The target was a Nudix hydrolase domain-containing protein from Bacillales.

Target sequence: MSYHIRVRAGAIIIENGRILLTEYNDPRRGVVYDFPAGGVEPKETIMETVKREAKEEACVDVEVGPLAFVYEYEPQLNGEKFGPTHTLVMMFDCTLQNGTVARMPEKPDHNQTAVKWLPLEQLNDIQLYANIGKQIQDYAINKRNIDLIEEYKL

Starting nanobody, numbered sequentially: QVQLQESGGGLVQAGGSLRLSCAASGSVSDNLDFGWYRQAPGKEREQVAGITSDGSTNYADSVKGRFTISRDNDTVYLQMNSLKPEDTAVYYCAAFDLRSSGMFGYSSYWGQGTQVTVSS

Co-folded model of the target and the binder:
């Protein structure tokens, strides 16, 4: 029997004390924020996934830096609240390439309402799909590699 | 976009069986996970069964051995045997798009639910 862990990858983009987020109007949660990220596709490297997702979700071209952290969703420990697929999310510290300005894509994902720069200080005052505001703030200060963030321990 | 329509709910006596169906339509792809969830009045919604896009299944402890999730093309089923009064709830089908944006799916899709009532 095969057991499949889905890998997703995405971009943490911090400039001048602000982080780039995608905004959604979630039918059950109201205004919720997330990061440019998505599933690794066949024949695509993790770094290529990060670049593609940043372009698709926020219209930015990025230089992909070091891995900032890994987030794990383990379905059984979390009542399958995000579905039955065990997922690892690899988030990379990225910088914008010259000439790119973050904006809403012409074909946004369902319920996406904005692309926004928010002050890092506000991360504890907003609703993130994964409740990792503190971990992001700690990363921004220390720039040290990789804590595993597990949803069931938040 | 994915639309989900549940059917097959109803009233059944304890020990009986029901089969729920979830018809998926719209932009249905091979990358969807599906799950059955239930919510009794005054309680939180709970997971019942899940099926991944590659066919792996899992179940809540309370239904293991009695319920079976399966998928045939764009239709997902929940076979419910040996039903108990505590299985009474509204049952929801949900889909999760594995290619969705973000760290987690904002791209979940939910049906309107079907009532299952198990009388003693």

All structures and outcomes described here were predicted computationally, and none was checked by experiment.

## Step 1: G102F

The CDR3 substitution G102F gave a far poorer predicted binder, so the starting design remained the template. The glycine backbone had hydrogen-bonded to target R8, E57 and A37, whereas the variant could not be placed reliably. So close an approach probably left little room for a ring.

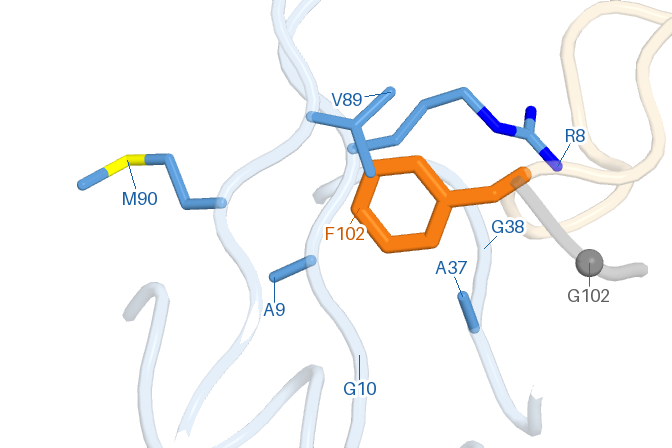
G102F overlaid on the template's pose near target R8, A37, G38 and V89, with the old residue gray, the new orange and the target blue. Here and below, any dashes link polar atoms that lie close in one sampled model; only those that persist from model to model count as bonds in the text.

## Step 2: D54T and S56F

With D54T and S56F in CDR2, the modelled interface improved, and both entered the template. D54 had only grazed target S2 and H4, while T54 hydrogen-bonded to the S2 backbone. F56 lay against target Y3, where serine had made no lasting contact. Either substitution could have helped by engaging the target's N-terminus.

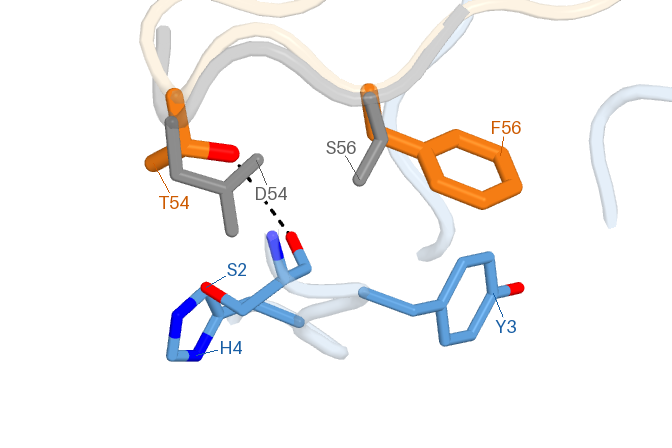
D54T and S56F beside target S2, Y3 and H4.

## Step 3: L98E and G102E

The CDR3 pair L98E and G102E was computed to be strongly unfavorable and was discarded. E98 exchanged leucine's contact with target T85 for a salt bridge to R6. E102 touched target Y24 but lacked glycine's backbone hydrogen bonds, a loss that plausibly outweighed the new charge pairing.

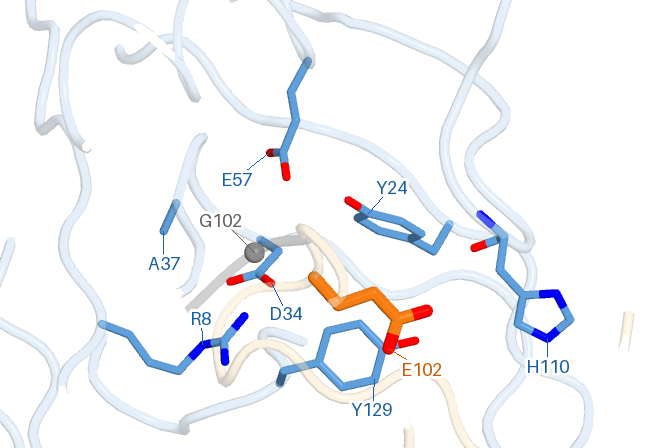
G102E among target R8, Y24, A37 and E57.

## Step 4: S53D and Y106P

Predicted affinity was higher with S53D in CDR2 and Y106P in CDR3, and both were kept. S53 had lacked a steady partner, whereas the negatively charged D53 formed a salt bridge with target R6. Y106 had rested against target F82, and proline met Y24 and Y129 instead. Binder W110 also gained contact with target R28. The contributions of the two substitutions could not be separated.

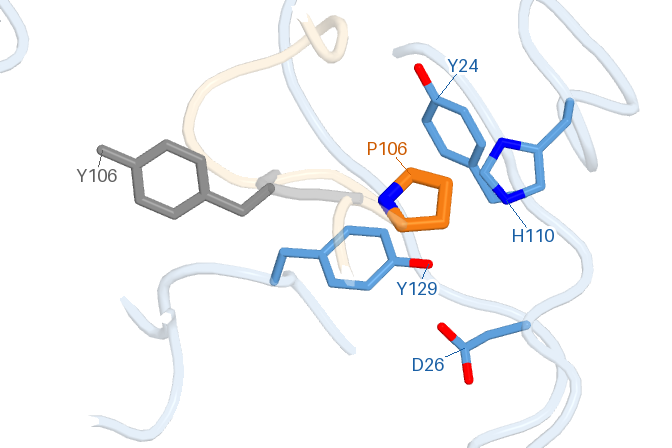
Y106P near target Y24 and Y129, with the previous binder overlaid on the new pose.

## Step 5: G50L and G105N

Combining G50L in CDR2 with G105N in CDR3 produced a much poorer predicted binder, which was set aside. G50 had lightly touched target E80 and P84, and the G105 backbone had hydrogen-bonded to target D34. No dependable binding geometry emerged for the variant. Added bulk or reduced backbone freedom at either site might have been responsible.

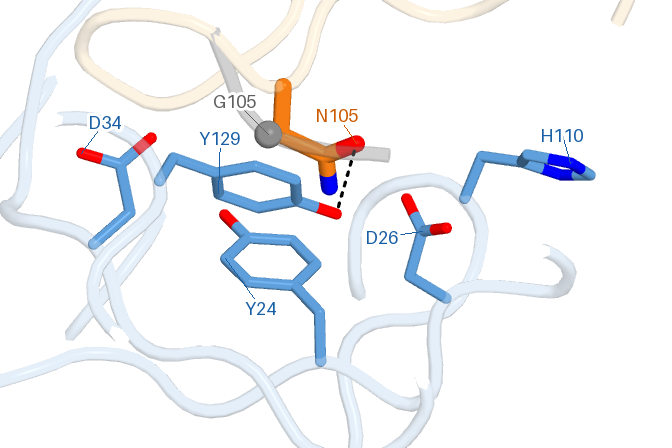
G105N near target Y24, D34 and Y129.

## Step 6: G105P

The variant carrying G105P alone was expected to be a stronger binder and became the template. Proline gave up glycine's backbone hydrogen bond to target D34 and settled against the rings of target F82 and Y129. Nearby, binder M103 reached target F69, and the backbone of binder F104 bonded to target A130 in place of D34. Nonpolar packing and a stiffer loop apparently more than repaid the losses, which included binder S101's backbone bond to target D109 and binder P106's contact with target Y24.

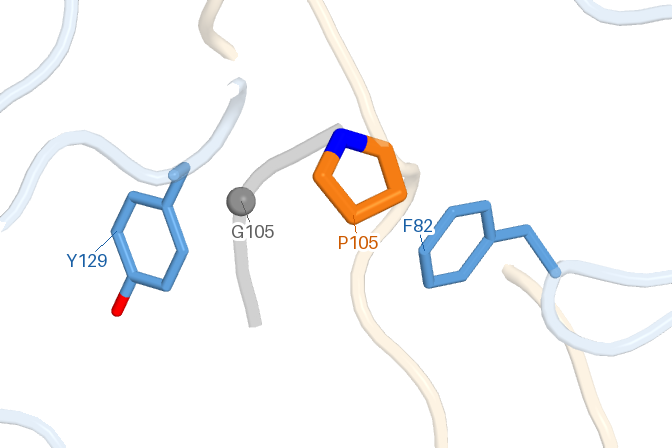
G105P beside target F82 and Y129, with the previous binder overlaid on the new pose.

## Step 7: D33R and M103R

The modelled interface deteriorated sharply with D33R in CDR1 and M103R in CDR3, and neither was retained. D33 had contacted target P84 and hydrogen-bonded to T85, while M103 had occupied a hydrophobic pocket lined by target F35, F69, Y71, V89, M91 and I132. The variant had no reliable placement. A long, charged arginine seemed ill suited to either role.

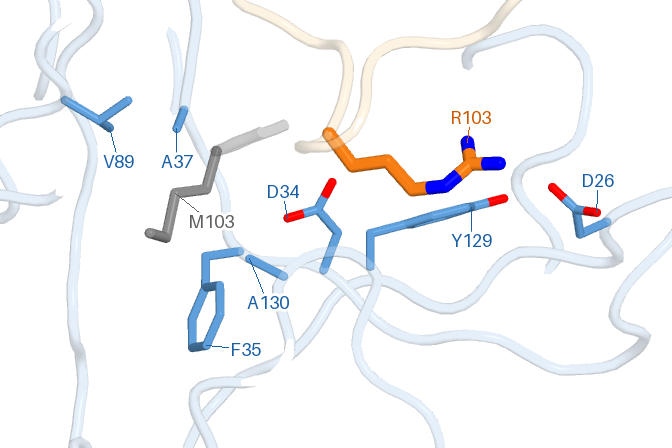
M103R overlaid on the template's pose among target D34, F35, V89 and Y129.

## Step 8: I51L and F96W

Predicted affinity was essentially unchanged by I51L in CDR2 and F96W in CDR3, so the template stood. Binder residue 51 barely reached target P84 in either form. W96 preserved phenylalanine's contacts with target F82 and G83 and extended to P84. Any gain may have been offset as binder N58 lost its hydrogen bond to target Q76 and binder L98 its contact with target T85.

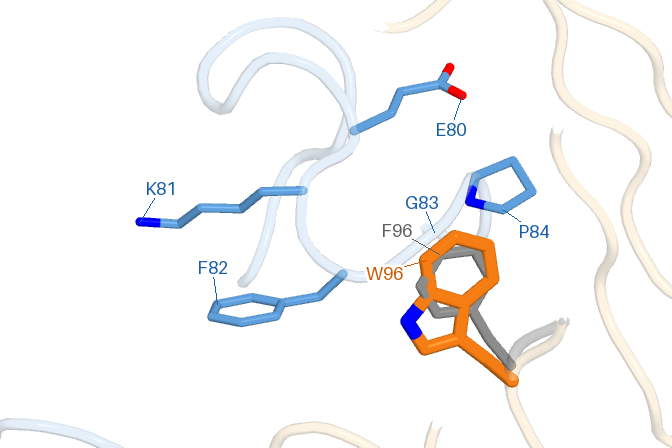
F96W beside target F82, G83 and P84.

## Step 9: F96Y and S100I

Together, the CDR3 substitutions F96Y and S100I were computed to be unfavorable and were dropped. Y96 still lay against target F82 and G83, and I100 kept the backbone bond to target R8. The losses lay elsewhere: binder D33, M103 and F104 parted from the target's T85 backbone, F69 and V89, respectively. Either substitution may have shifted how the loops were seated.

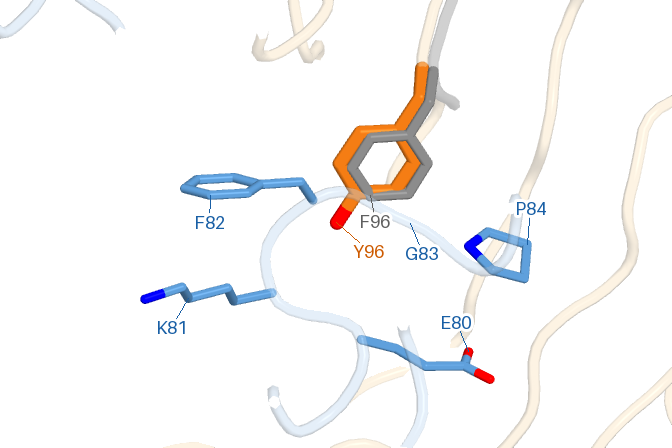
F96Y beside target F82, G83 and P84.

## Step 10: D33Y and P106R

D33Y in CDR1 with P106R in CDR3 was expected to give a far weaker binder and was not adopted. The complex could not be modelled with confidence. Since P106 only brushed target F82 in the template, removing D33's hydrogen bonds to target T85 was a plausible cause, although replacing a rigid proline could also have disturbed CDR3.

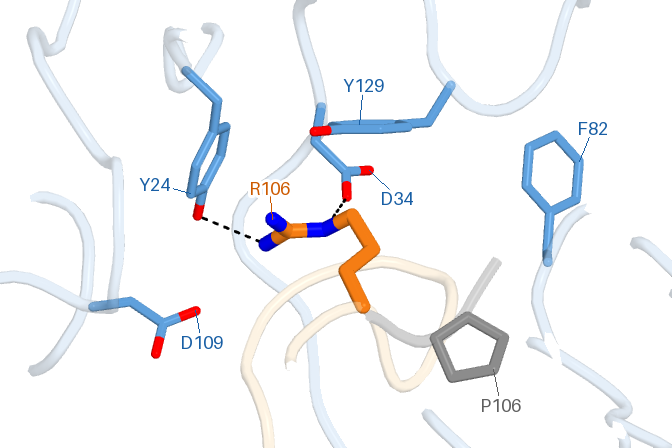
P106R among target Y24, F82, D109 and Y129.

## Step 11: F34Q and G102L

Predicted affinity was lower with F34Q in CDR1 and G102L in CDR3, leaving the template unchanged. Binder residue 34 remained marginal to target P84, though glutamine may have supported the nanobody's fold less well. L102 kept the backbone bond to target R8 and touched Y24, D34 and Y129, but lost the bonds to E57 and A37. As in step 3, side-chain contacts seemed a poor exchange for glycine's backbone interactions.

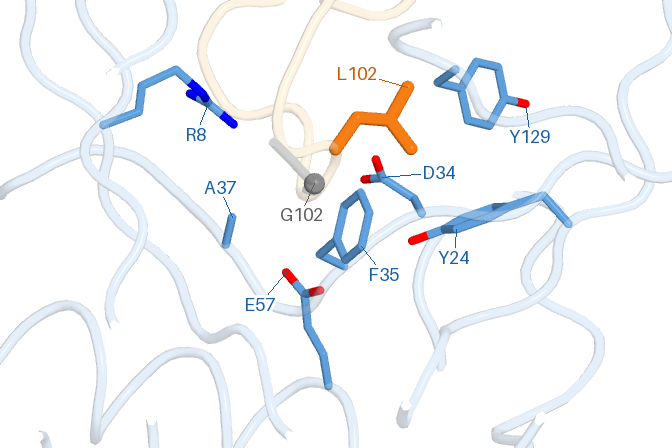
G102L among target R8, Y24, D34, A37, E57 and Y129.

## Step 12: G50F

On its own, G50F in CDR2 made a far poorer predicted binder and was rejected. The ring pressed against target P84, which glycine had scarcely reached. However, binder T52 lost its own contact with P84, binder D33 its bond to the target T85 backbone, and binder Q1 its packing against target H110. Bulk here probably wedged the surfaces apart, which would also fit step 5.

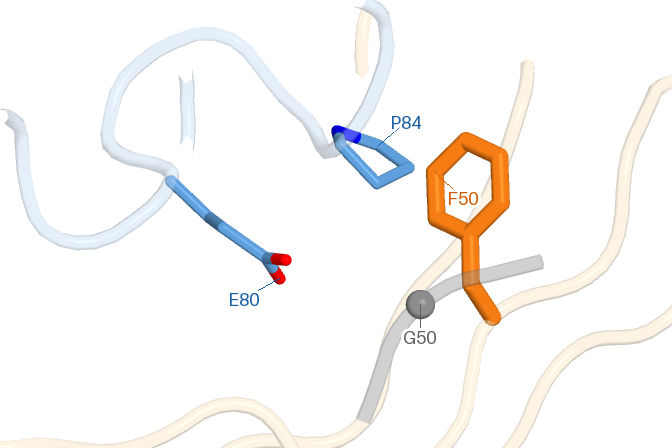
G50F beside target E80 and P84.

## Step 13: R99L and F104T

The modelled interface deteriorated with R99L and F104T in CDR3, and both were discarded. R99 had made only glancing contact with target E41, and leucine found no steady partner. F104 had nestled among target Y71, Y73, F82, T87 and V89 and bonded to the A130 backbone, whereas threonine hardly engaged the target. Vacating this aromatic site was the likelier cause.

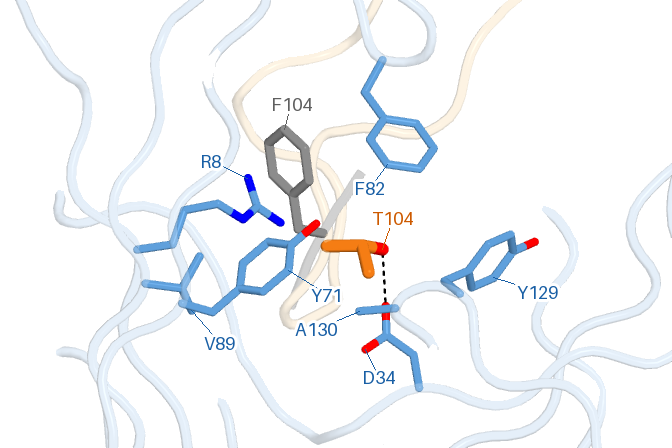
F104T among target Y71, F82, V89 and A130.

## Step 14: F56V and F96Y

A weaker binder was expected from F56V in CDR2 with F96Y in CDR3, so neither was carried forward. The smaller valine touched target M1 instead of S2 and Y3. Y96 retained phenylalanine's contacts, but binder D33 again lost its bond to the target T85 backbone. This echo of step 9 cast suspicion on tyrosine without isolating its effect.

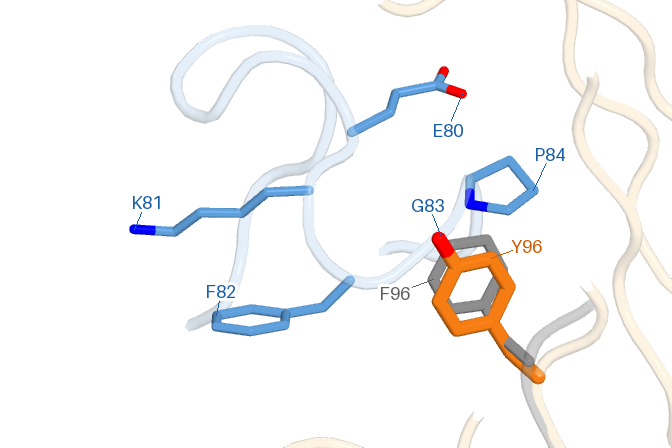
F96Y alongside the target segment from E80 to P84.

## Step 15: D33L and F56L

Predicted affinity was much lower with D33L in CDR1 and F56L in CDR2, and the template was retained. No trustworthy arrangement of the complex was found. Leucine resembles aspartate in shape, but its side chain could not hydrogen-bond to target T85. Removing the ring that covered target S2 and Y3 may have added to the cost.

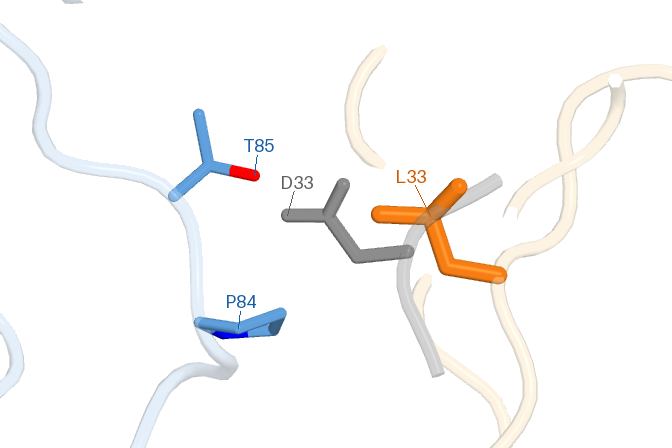
D33L beside target P84 and T85.

## Step 16: F104Y

The single CDR3 substitution F104Y was computed to be unfavorable and was not kept. Tyrosine preserved phenylalanine's packing partners and added target R8, but the backbone bond to target A130 disappeared. Accommodating the hydroxyl may have displaced the main chain, suggesting a site closely fitted to phenylalanine.

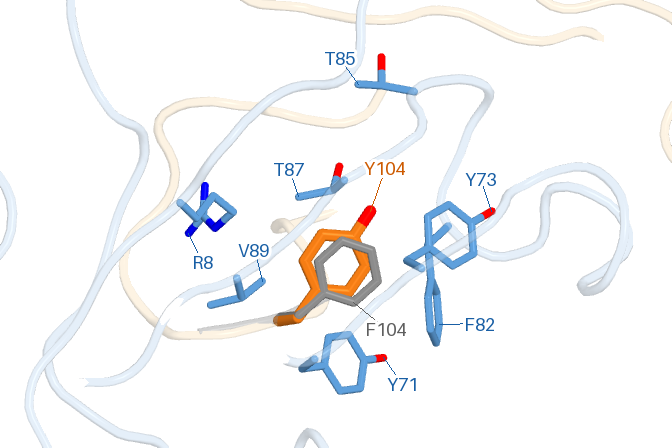
F104Y among target R8, Y71, Y73, F82, T87 and V89.

## Step 17: S101W and F104K

S101W and F104K in CDR3 yielded a poorer predicted binder and were rejected. W101 still hydrogen-bonded to target D109 but no longer to E57. K104 left the aromatic site, touching target Y129 and bonding through its backbone to R8 and D34. Binder L98 and S100 also lost their backbone bonds to target R8. Lysine's charge, tryptophan's bulk or both probably rearranged the loop.

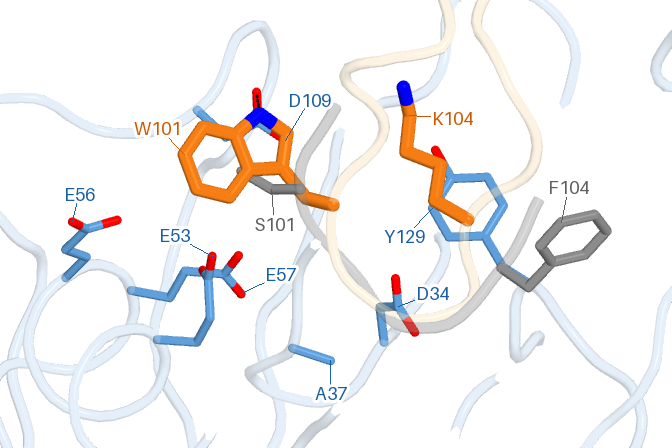
S101W and F104K near target D34, E57, D109 and Y129.

## The final design and the target's preferences

The best design was the template from step 6, which carried S53D, D54T, S56F, G105P and Y106P. It was a far better predicted binder than the starting nanobody, and its interface was modelled with confidence.

Final sequence: QVQLQESGGGLVQAGGSLRLSCAASGSVSDNLDFGWYRQAPGKEREQVAGITDTGFTNYADSVKGRFTISRDNDTVYLQMNSLKPEDTAVYYCAAFDLRSSGMFPPSSYWGQGTQVTVSS

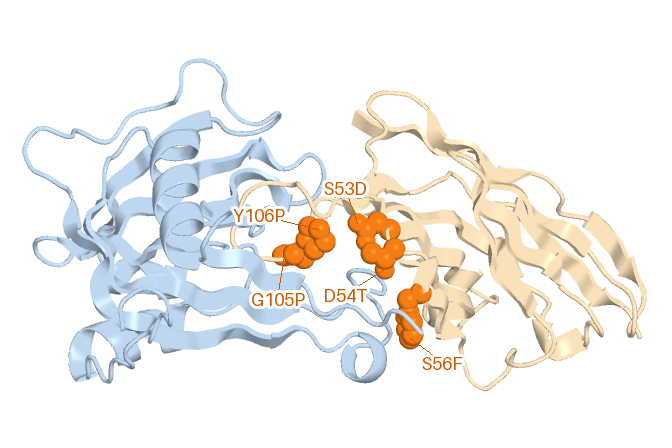
The final complex, with the target pale blue, the binder pale orange and side chains that differ from the start as orange spheres.

The predictions favored an interface centered on CDR3, with glycine at 102 for backbone bonding to target R8, A37 and E57, methionine at 103 in the hydrophobic pocket, phenylalanine at 104 in the aromatic site, and proline at 105 against target F82 and Y129. Around this core, they favored aspartate at 33 for bonding to target T85 and phenylalanine or tryptophan at 96. Support for an acid at 53 facing target R6, for T54 and an aromatic residue at 56 along the target's N-terminus, and for P106 came only from paired substitutions.

The clearest changes to avoid were bulk at binder positions 50 and 102 and replacement of F104, even by tyrosine. Variants that replaced D33 or M103, or carried Y96, also fared worse, though always alongside another substitution. Overall, new side-chain contacts seldom raised predicted affinity when they displaced established hydrogen bonds, with G105P the notable exception.